Interviewer: How does a small helical binder grip a patch that mixes lysine and arginine with tyrosine rings and polar backbone groups? That is the problem on our target, an HTH cro/C1-type domain-containing protein.

The target sequence is MNNFTEVLDTITRLIDSKKVSNYRIQKDTGVSYGAISELRNGKRKIKNLTLDTAEKLYNYQKQIDKENE

The starting minibinder, 81 residues long, is SEPTVAELLAEGDEILAALRATDDLGHVRFLFESGLQVVSAIRSANGGRLTEEEVREADRMLERIRREFVAKHREVLRAAQ

Co-folded model of the target and the binder:
């Protein structure tokens, strides 16, 4: 598995989860509510994120994973 | 783009559903904080220029979140004893 696949899978877990609201993600990461909403309803693709946005979402899910160990 | 009042009310409803479904105290507290943030966002929407109906909806959402939190928090604490 390459590092890009791991990043995409990690962001996918955040987007598919119902545990964290769109607004909470925006507040905690700075990624816009609209971007998160479109990712969750399928109008925007994870693979098309800027690197900056992808990093923010990836790190957020990794932080959640670490806190839930 | 910034969320609309309608979108934020829908997220509040999802938070209430999650509060009813969870049995984890950390999750209960997290959902309560998220609910308060959503209500605050509703109240700040449109530069604070809400209709009277929107103000009442925000107040009702806050009351619902507080009530559900108290009930669930007590339920989870009793189950842990």
């Amino acid at each position: 598995m390459n590092n890009f696949t791991e990043v995409l899978d990690t962001i996918t877990r955040l987007i598919d989860s119902k545990k964290v609201s769109n607004y909470r993600i925006q507040k905690d990461t700075g990624v816009s509510y609209g971007a998160i909403s479109e990712l969750r309803n399928g109008k925007r693709k994870i693979k098309n994120l800027t690197l900056d946005t992808a990093e923010k979402l990836y790190n957020y899910q990794k932080q959640i994973d670490k806190e839930n160990e | 783009s910034e969320p609309t009042v309608a979108e934020l009310l829908a997220e509040g409803d999802e938070i209430l559903a999650a509060l009813r479904a969870t049995d984890d105290l950390g999750h209960v507290r997290f959902l309560f904080e998220s609910g308060l943030q959503v209500v605050s966002a509703i109240r700040s929407a449109n530069g604070g220029r809400l209709t009277e109906e929107e103000v009442r909806e925000a107040d009702r959402m806050l009351e619902r979140i507080r009530r559900e939190f108290v009930a669930k928090h007590r339920e989870v604490l009793r189950a842990a004893q």

Designer: It has to cover nonpolar surface while leaving polar groups with partners or access to water. The structures and binding effects here are plausible, but all are computed and none is measured. Each variant is compared with the working design, the best one so far.

Interviewer: What happens with tyrosine in place of the binder's Glu7 and lysine in place of its Glu11?

Designer: Glu7 rests against target Tyr33. Glu11 touches target Ser21 and hydrogen-bonds to the Asn22 and Tyr33 side chains and the backbone of Asn22 and Tyr23. Predicted affinity falls, and the binder has no reliable placement. Lysine probably cannot replace a hydrogen-bond acceptor, though either swap could be responsible.

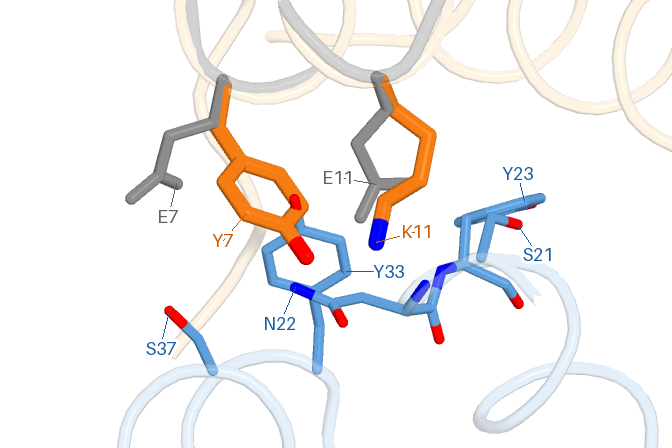
Lysine in place of Glu11 and tyrosine in place of Glu7 are overlaid on the earlier pose, with old side chains gray, new ones orange, and target Ser21, Asn22, Tyr23 and Tyr33 blue. These views use one predicted model apiece and draw its polar contacts as dashes; some don't hold up in repeat predictions, and the text doesn't count them.

Interviewer: And leucine in place of His27, with glutamate in place of Ala71?

Designer: His27 grazes target Lys19, while Ala71 has no lasting contact. The pair is expected to enhance affinity, and both swaps join the working design. Leu27 settles against Lys19, and Glu71 stays off the target. Leucine may suit the hydrocarbon stem of that lysine, but its contribution is not isolated.

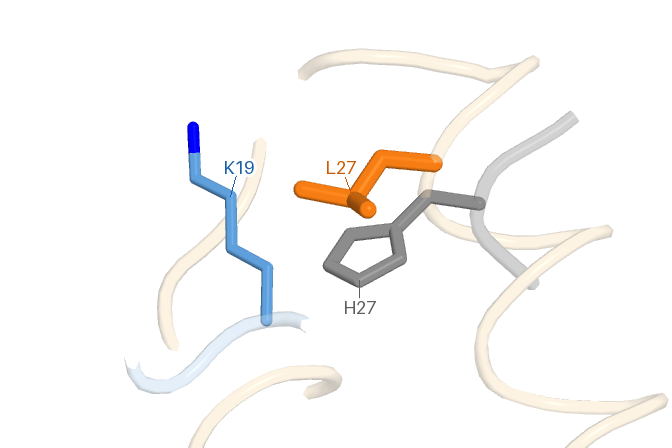
Leucine in place of His27 is shown beside target Lys19.

Interviewer: What about tryptophan in place of Phe30 and histidine in place of Glu33?

Designer: Phe30 lies against target Val20 and Arg24, and Glu33 forms a salt bridge with that arginine. Predicted binding is weaker. Trp30 touches target Lys19 and Arg24 and hydrogen-bonds to the Lys19 backbone, but His33 finds no partner. Hydrogen bonds from binder Glu11 to target Asn22 and binder Ser34 to Arg24 also go. The polar losses seem to outweigh the gains.

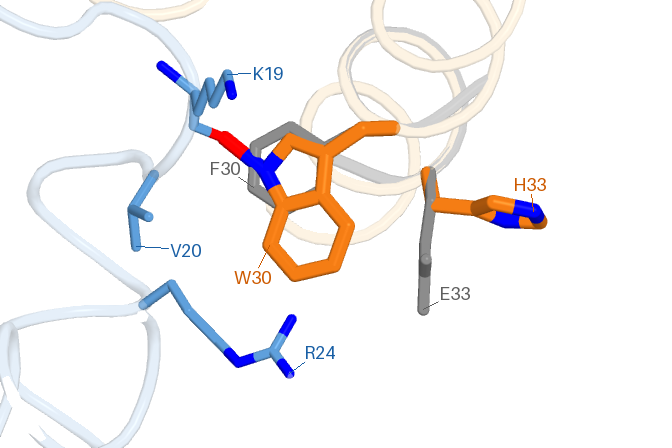
Tryptophan in place of Phe30 and histidine in place of Glu33 appear with target Lys19, Val20 and Arg24, with the old binder overlaid.

Interviewer: Suppose we have tyrosine in place of Glu11 and phenylalanine in place of Glu33.

Designer: Glu11 holds the hydrogen bonds around target Asn22, Tyr23 and Tyr33, and Glu33 pairs with target Arg24. The variant is strongly disfavored by the calculation, and its docking is uncertain. Neither ring is likely to do a carboxylate's job.

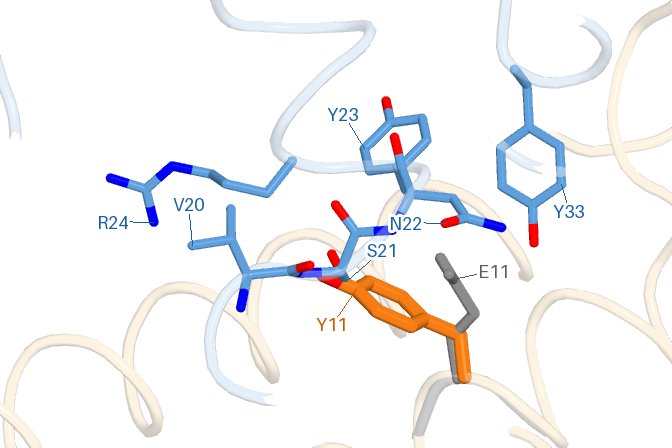
Tyrosine in place of Glu11 is overlaid on the earlier pose near target Ser21, Asn22, Tyr23 and Tyr33.

Interviewer: How about asparagine in place of Asp23 and histidine in place of Leu27?

Designer: The binder's Asp23 sits in a loop without steady contact, and Leu27 leans on target Lys19. This is expected to reduce affinity, and no dependable arrangement emerges. That fits a preference for leucine at 27, although the loop swap may contribute.

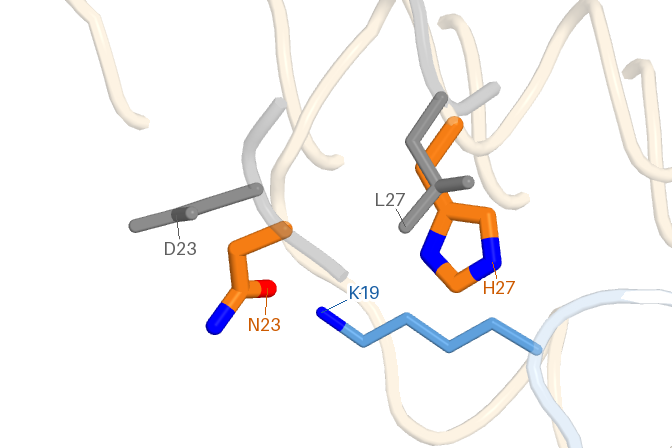
Histidine in place of Leu27 and asparagine in place of Asp23 are shown with target Lys19.

Interviewer: What does asparagine in place of Leu31 do?

Designer: Leu31, on the second helix, also lies against target Lys19. Predicted affinity falls sharply, leaving the binding geometry unresolved. A short polar amide is probably a poor cover for the lysine's carbon chain.

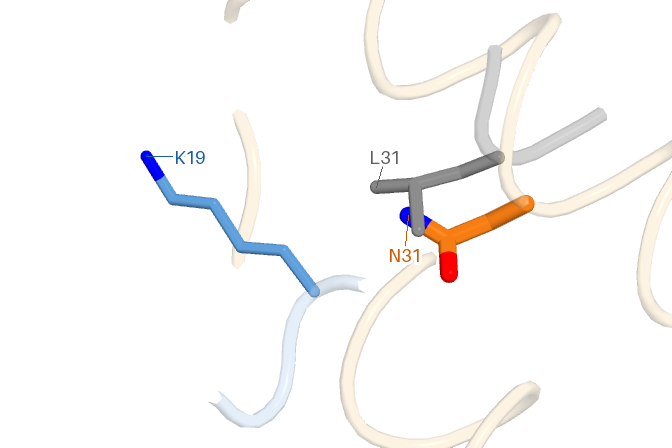
Asparagine in place of Leu31 appears beside target Lys19.

Interviewer: And glutamine in place of Ala18?

Designer: Ala18, on the first helix, only just reaches the target's Lys18. Predicted binding is much stronger, so the swap is kept. Gln18 now rests against that lysine, as does binder Glu14, and the backbone of binder Phe30 gains a hydrogen bond to target Arg24. The longer side chain plausibly closes a gap and helps seat both helices.

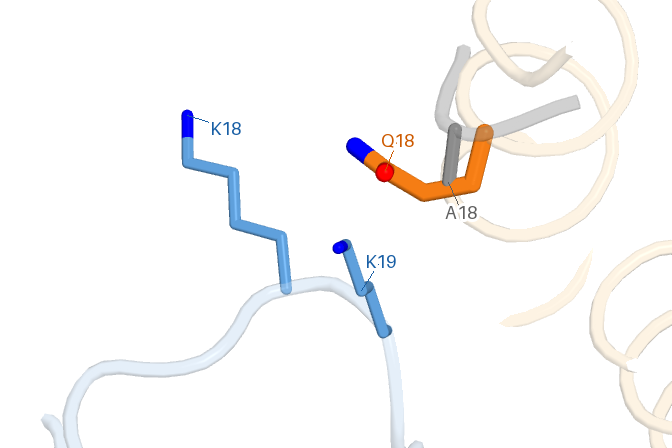
Glutamine in place of Ala18 is shown with target Lys18 and Lys19.

Interviewer: What of tyrosine in place of Gln18, with phenylalanine in place of Gln37?

Designer: Gln18 touches target Lys18, and Gln37 touches target Tyr23. Together the swaps are predicted to be very harmful, and the binder cannot be placed with confidence. Rigid rings may fit poorly where flexible amides sit, but their effects cannot be separated here.

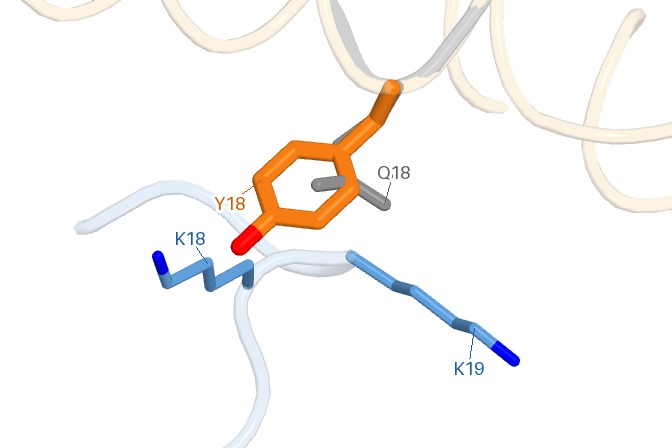
Tyrosine in place of Gln18 is overlaid on the earlier pose near target Lys18 and Lys19.

Interviewer: Take glutamate in place of Gln37 and tryptophan in place of Val38.

Designer: Both old residues meet target Tyr23 from the second helix. Predicted binding is far weaker, with no trustworthy geometry. Tryptophan might crowd the tyrosine, or the new charge might be costly to shield from water.

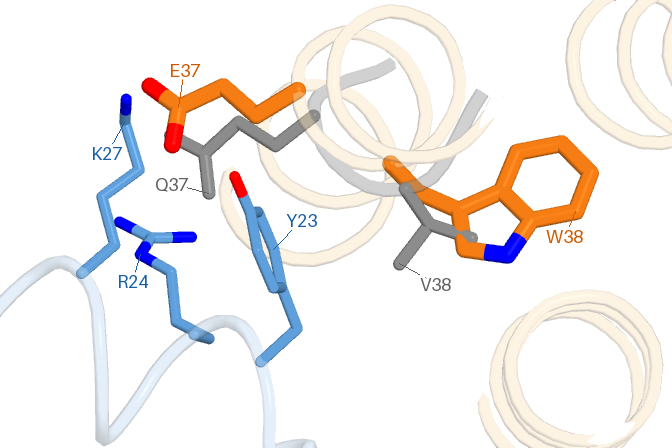
Glutamate in place of Gln37 and tryptophan in place of Val38 are overlaid on the earlier pose near target Tyr23, Arg24 and Lys27.

Interviewer: And methionine in place of Pro3, with valine in place of Ile65?

Designer: Pro3, in the opening loop, sits against target Tyr33. Ile65, on the third helix, has no lasting target contact. The calculation strongly disfavors the pair and settles on no clear complex. Losing proline's fit against an aromatic ring could explain it, as could altered packing within the binder.

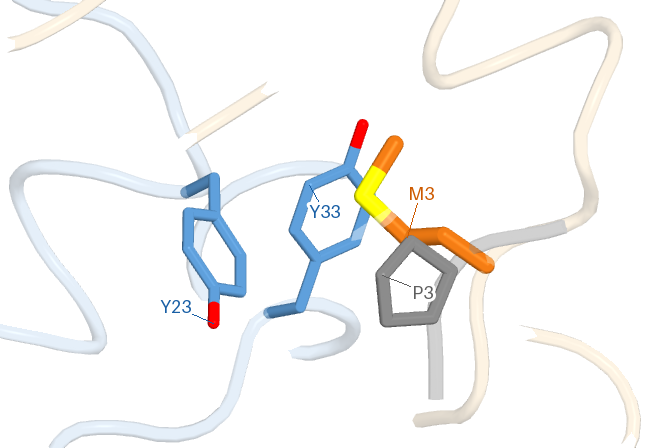
Methionine in place of Pro3 is overlaid on the earlier pose near target Tyr23 and Tyr33.

Interviewer: What about methionine in place of Gln37?

Designer: Gln37 lies against target Tyr23. The swap is expected to reduce affinity. Met37 reaches target Tyr23, Arg24 and Lys27, but binder Phe30 loses its backbone hydrogen bond to Arg24. Wider contact may not make up for disturbing that arginine.

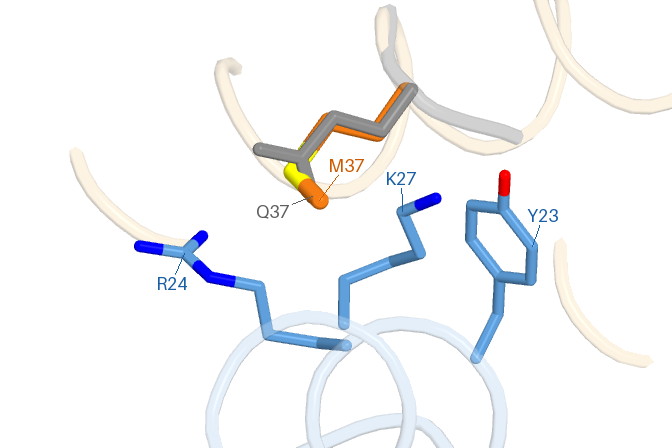
Methionine in place of Gln37 appears with target Tyr23, Arg24 and Lys27.

Interviewer: How does asparagine in place of Ser1 fare alongside tyrosine in place of Gln18?

Designer: Ser1 shares a backbone-to-backbone hydrogen bond with target Gly34, and Gln18 meets target Lys18. Predicted affinity falls steeply, and the placement is unreliable. Both variants with tyrosine at 18 fare badly, which casts suspicion on it, though each carries another swap.

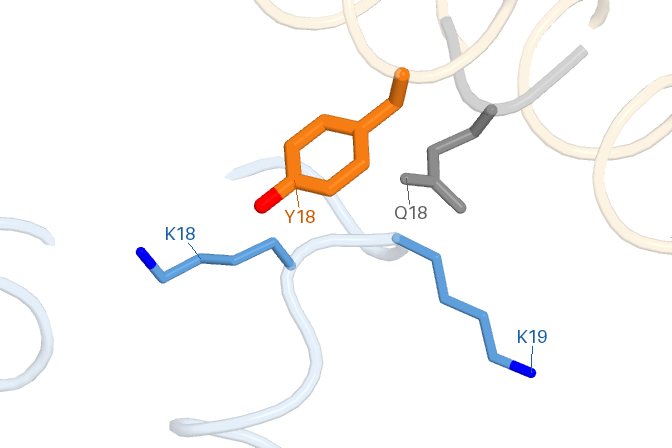
Tyrosine in place of Gln18 is shown with target Lys18 and Lys19.

Interviewer: And arginine in place of Pro3?

Designer: Pro3 rests on target Tyr33. This single swap is predicted to be very harmful, and no convincing docking remains. Proline's compact ring or its hold on the loop probably matters, and extra positive charge may be unwelcome near this basic site.

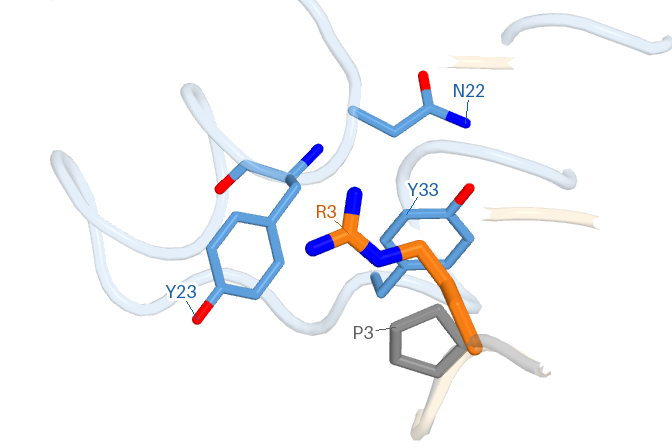
Arginine in place of Pro3 is overlaid on the earlier pose near target Asn22, Tyr23 and Tyr33.

Interviewer: What happens with aspartate in place of Ser34?

Designer: Ser34, on the second helix, hydrogen-bonds to target Arg24. Predicted binding is much weaker. Asp34 touches Arg24 but hydrogen-bonds to the side chain and backbone of target Ser21. Arg24 loses its salt bridge with binder Glu33 and its bond to the Phe30 backbone, while binder Gln37 leaves target Tyr23 to hydrogen-bond with Lys27. An acid beside an arginine sounds attractive, yet here it seems to disrupt an existing network.

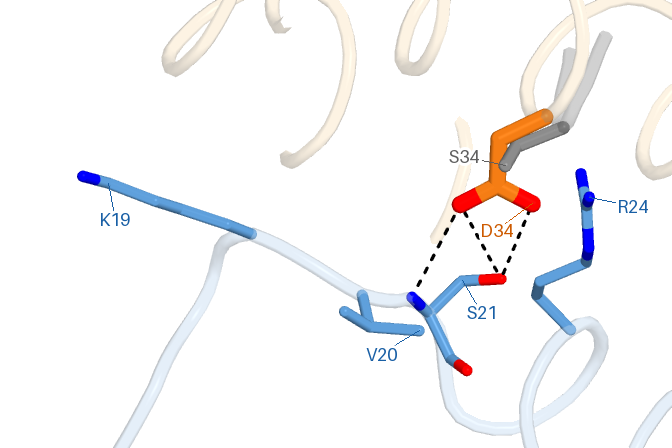
Aspartate in place of Ser34 appears with target Lys19, Val20, Ser21 and Arg24.

Interviewer: Consider proline in place of Asp13 and methionine in place of Leu19.

Designer: Both sit in the first helix without steady target contact. Predicted affinity rises, and both enter the working design. Neither new residue engages the target, but binder Ile15 now meets target Ser21. Binder Glu11 trades simple contact with Ser21 for a hydrogen bond, presses against target Tyr23 and gives up its hydrogen bonds to Asn22. Proline often bends a helix, so the effect may be indirect, but the contacts do not establish the cause.

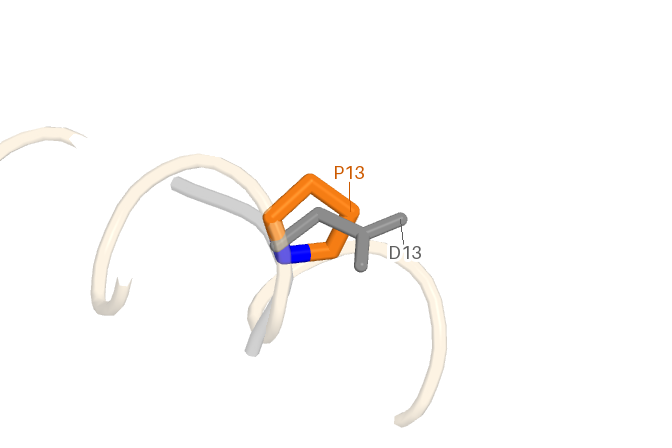
Proline in place of Asp13 is shown, with no target residue close enough to draw.

Interviewer: What about methionine in place of Pro3 and alanine in place of Gln18?

Designer: Pro3 now touches target Tyr23 and Tyr33, and Gln18 spans target Lys18 and Lys19. The pair is expected to reduce affinity greatly. The binder sits differently, with Met3 brushing Lys19 and Ala18 lacking steady contact. The earlier single swaps at these positions suggest that both losses matter.

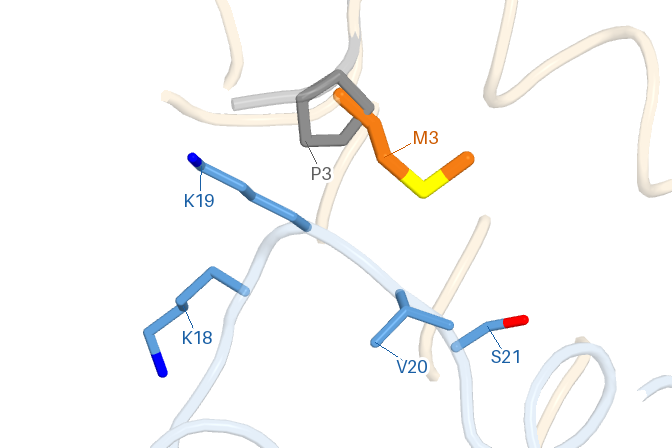
Methionine in place of Pro3 appears near target Lys18, Lys19, Val20 and Ser21, with the old binder overlaid on the new pose.

Interviewer: And valine in place of Phe30?

Designer: Phe30 covers target Val20 and Arg24, and its backbone hydrogen-bonds to the arginine. The swap is heavily disfavored by the calculation. Val30 hardly reaches Arg24, and binder Glu33 loses its salt bridge. Binder Glu11 loses its bond to target Ser21 and its packing against Tyr23, though it regains the Asn22 backbone, and the backbone of binder Glu7 bonds to target Tyr33. Valine is probably too small to hold the arginine in position.

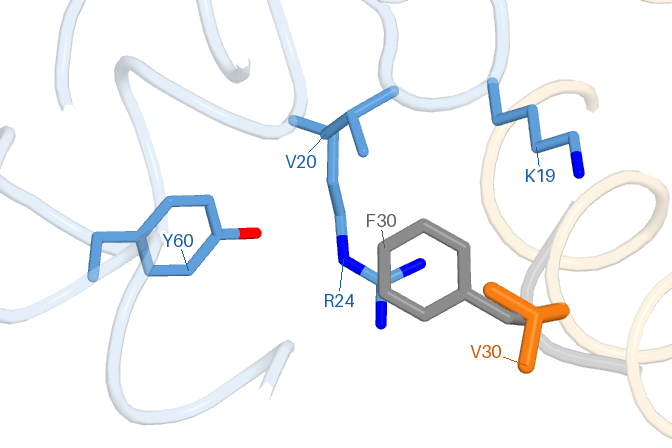
Valine in place of Phe30 is shown with target Lys19, Val20, Arg24 and Tyr60.

Interviewer: What comes of aspartate in place of Pro13 and serine in place of Ala45?

Designer: Neither Pro13 nor the loop residue Ala45 steadily touches the target. Predicted affinity falls. The new residues also stay clear, but binder Ile15 loses target Ser21. Binder Glu11 keeps only simple contact with Ser21, stops pressing on target Tyr23 and bonds to the Asn22 backbone again. This partial reversal supports an indirect role for proline, although the serine could contribute.

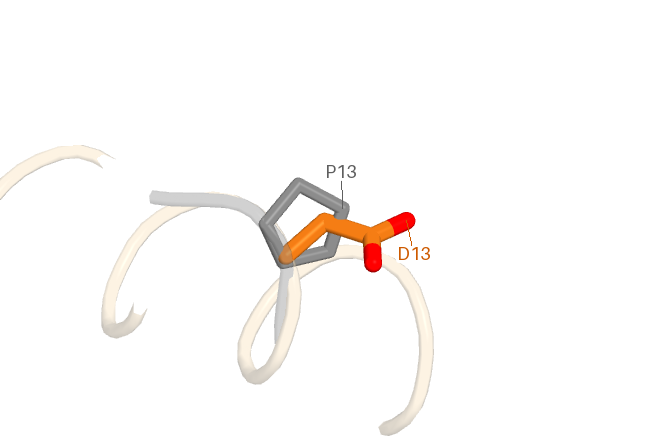
Aspartate in place of Pro13 is shown, with no target residue near enough to draw.

Interviewer: Which design comes out best overall?

Designer: The one carrying Pro13, Gln18, Met19, Leu27 and Glu71. Its predicted binding is far stronger than the starting design's, and its interface is modelled with confidence.

Its sequence is SEPTVAELLAEGPEILAQMRATDDLGLVRFLFESGLQVVSAIRSANGGRLTEEEVREADRMLERIRREFVEKHREVLRAAQ

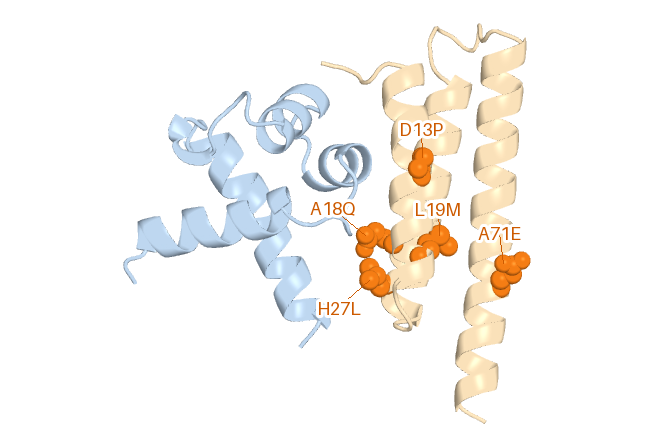
The whole final complex shows the target in pale blue and the binder in pale orange, with side chains that differ from the start as orange spheres.

Interviewer: So what does this target want from a binder?

Designer: The predictions favor a carboxylate at binder position 11, accepting hydrogen bonds from target Ser21, Tyr33 and the Tyr23 backbone. Around target Arg24, they favor phenylalanine at 30, glutamate at 33 and a small, neutral serine at 34. For the target's Lys18 and Lys19, they favor side chains that lie alongside: glutamine at 18, the clearest single gain, and leucines at 27 and 31. Against the target's tyrosines they favor proline at 3 and glutamine at 37. Proline at 13 may help indirectly, though the evidence there, as at 11, 27 and 33, comes only from paired swaps.

They disfavor an acid at 34, asparagine at 31, valine at 30, methionine at 37 and arginine at 3, as well as every variant tried that brings a new aromatic side chain to the interface. In these models, added contact does not pay when it costs target Arg24 its polar partners.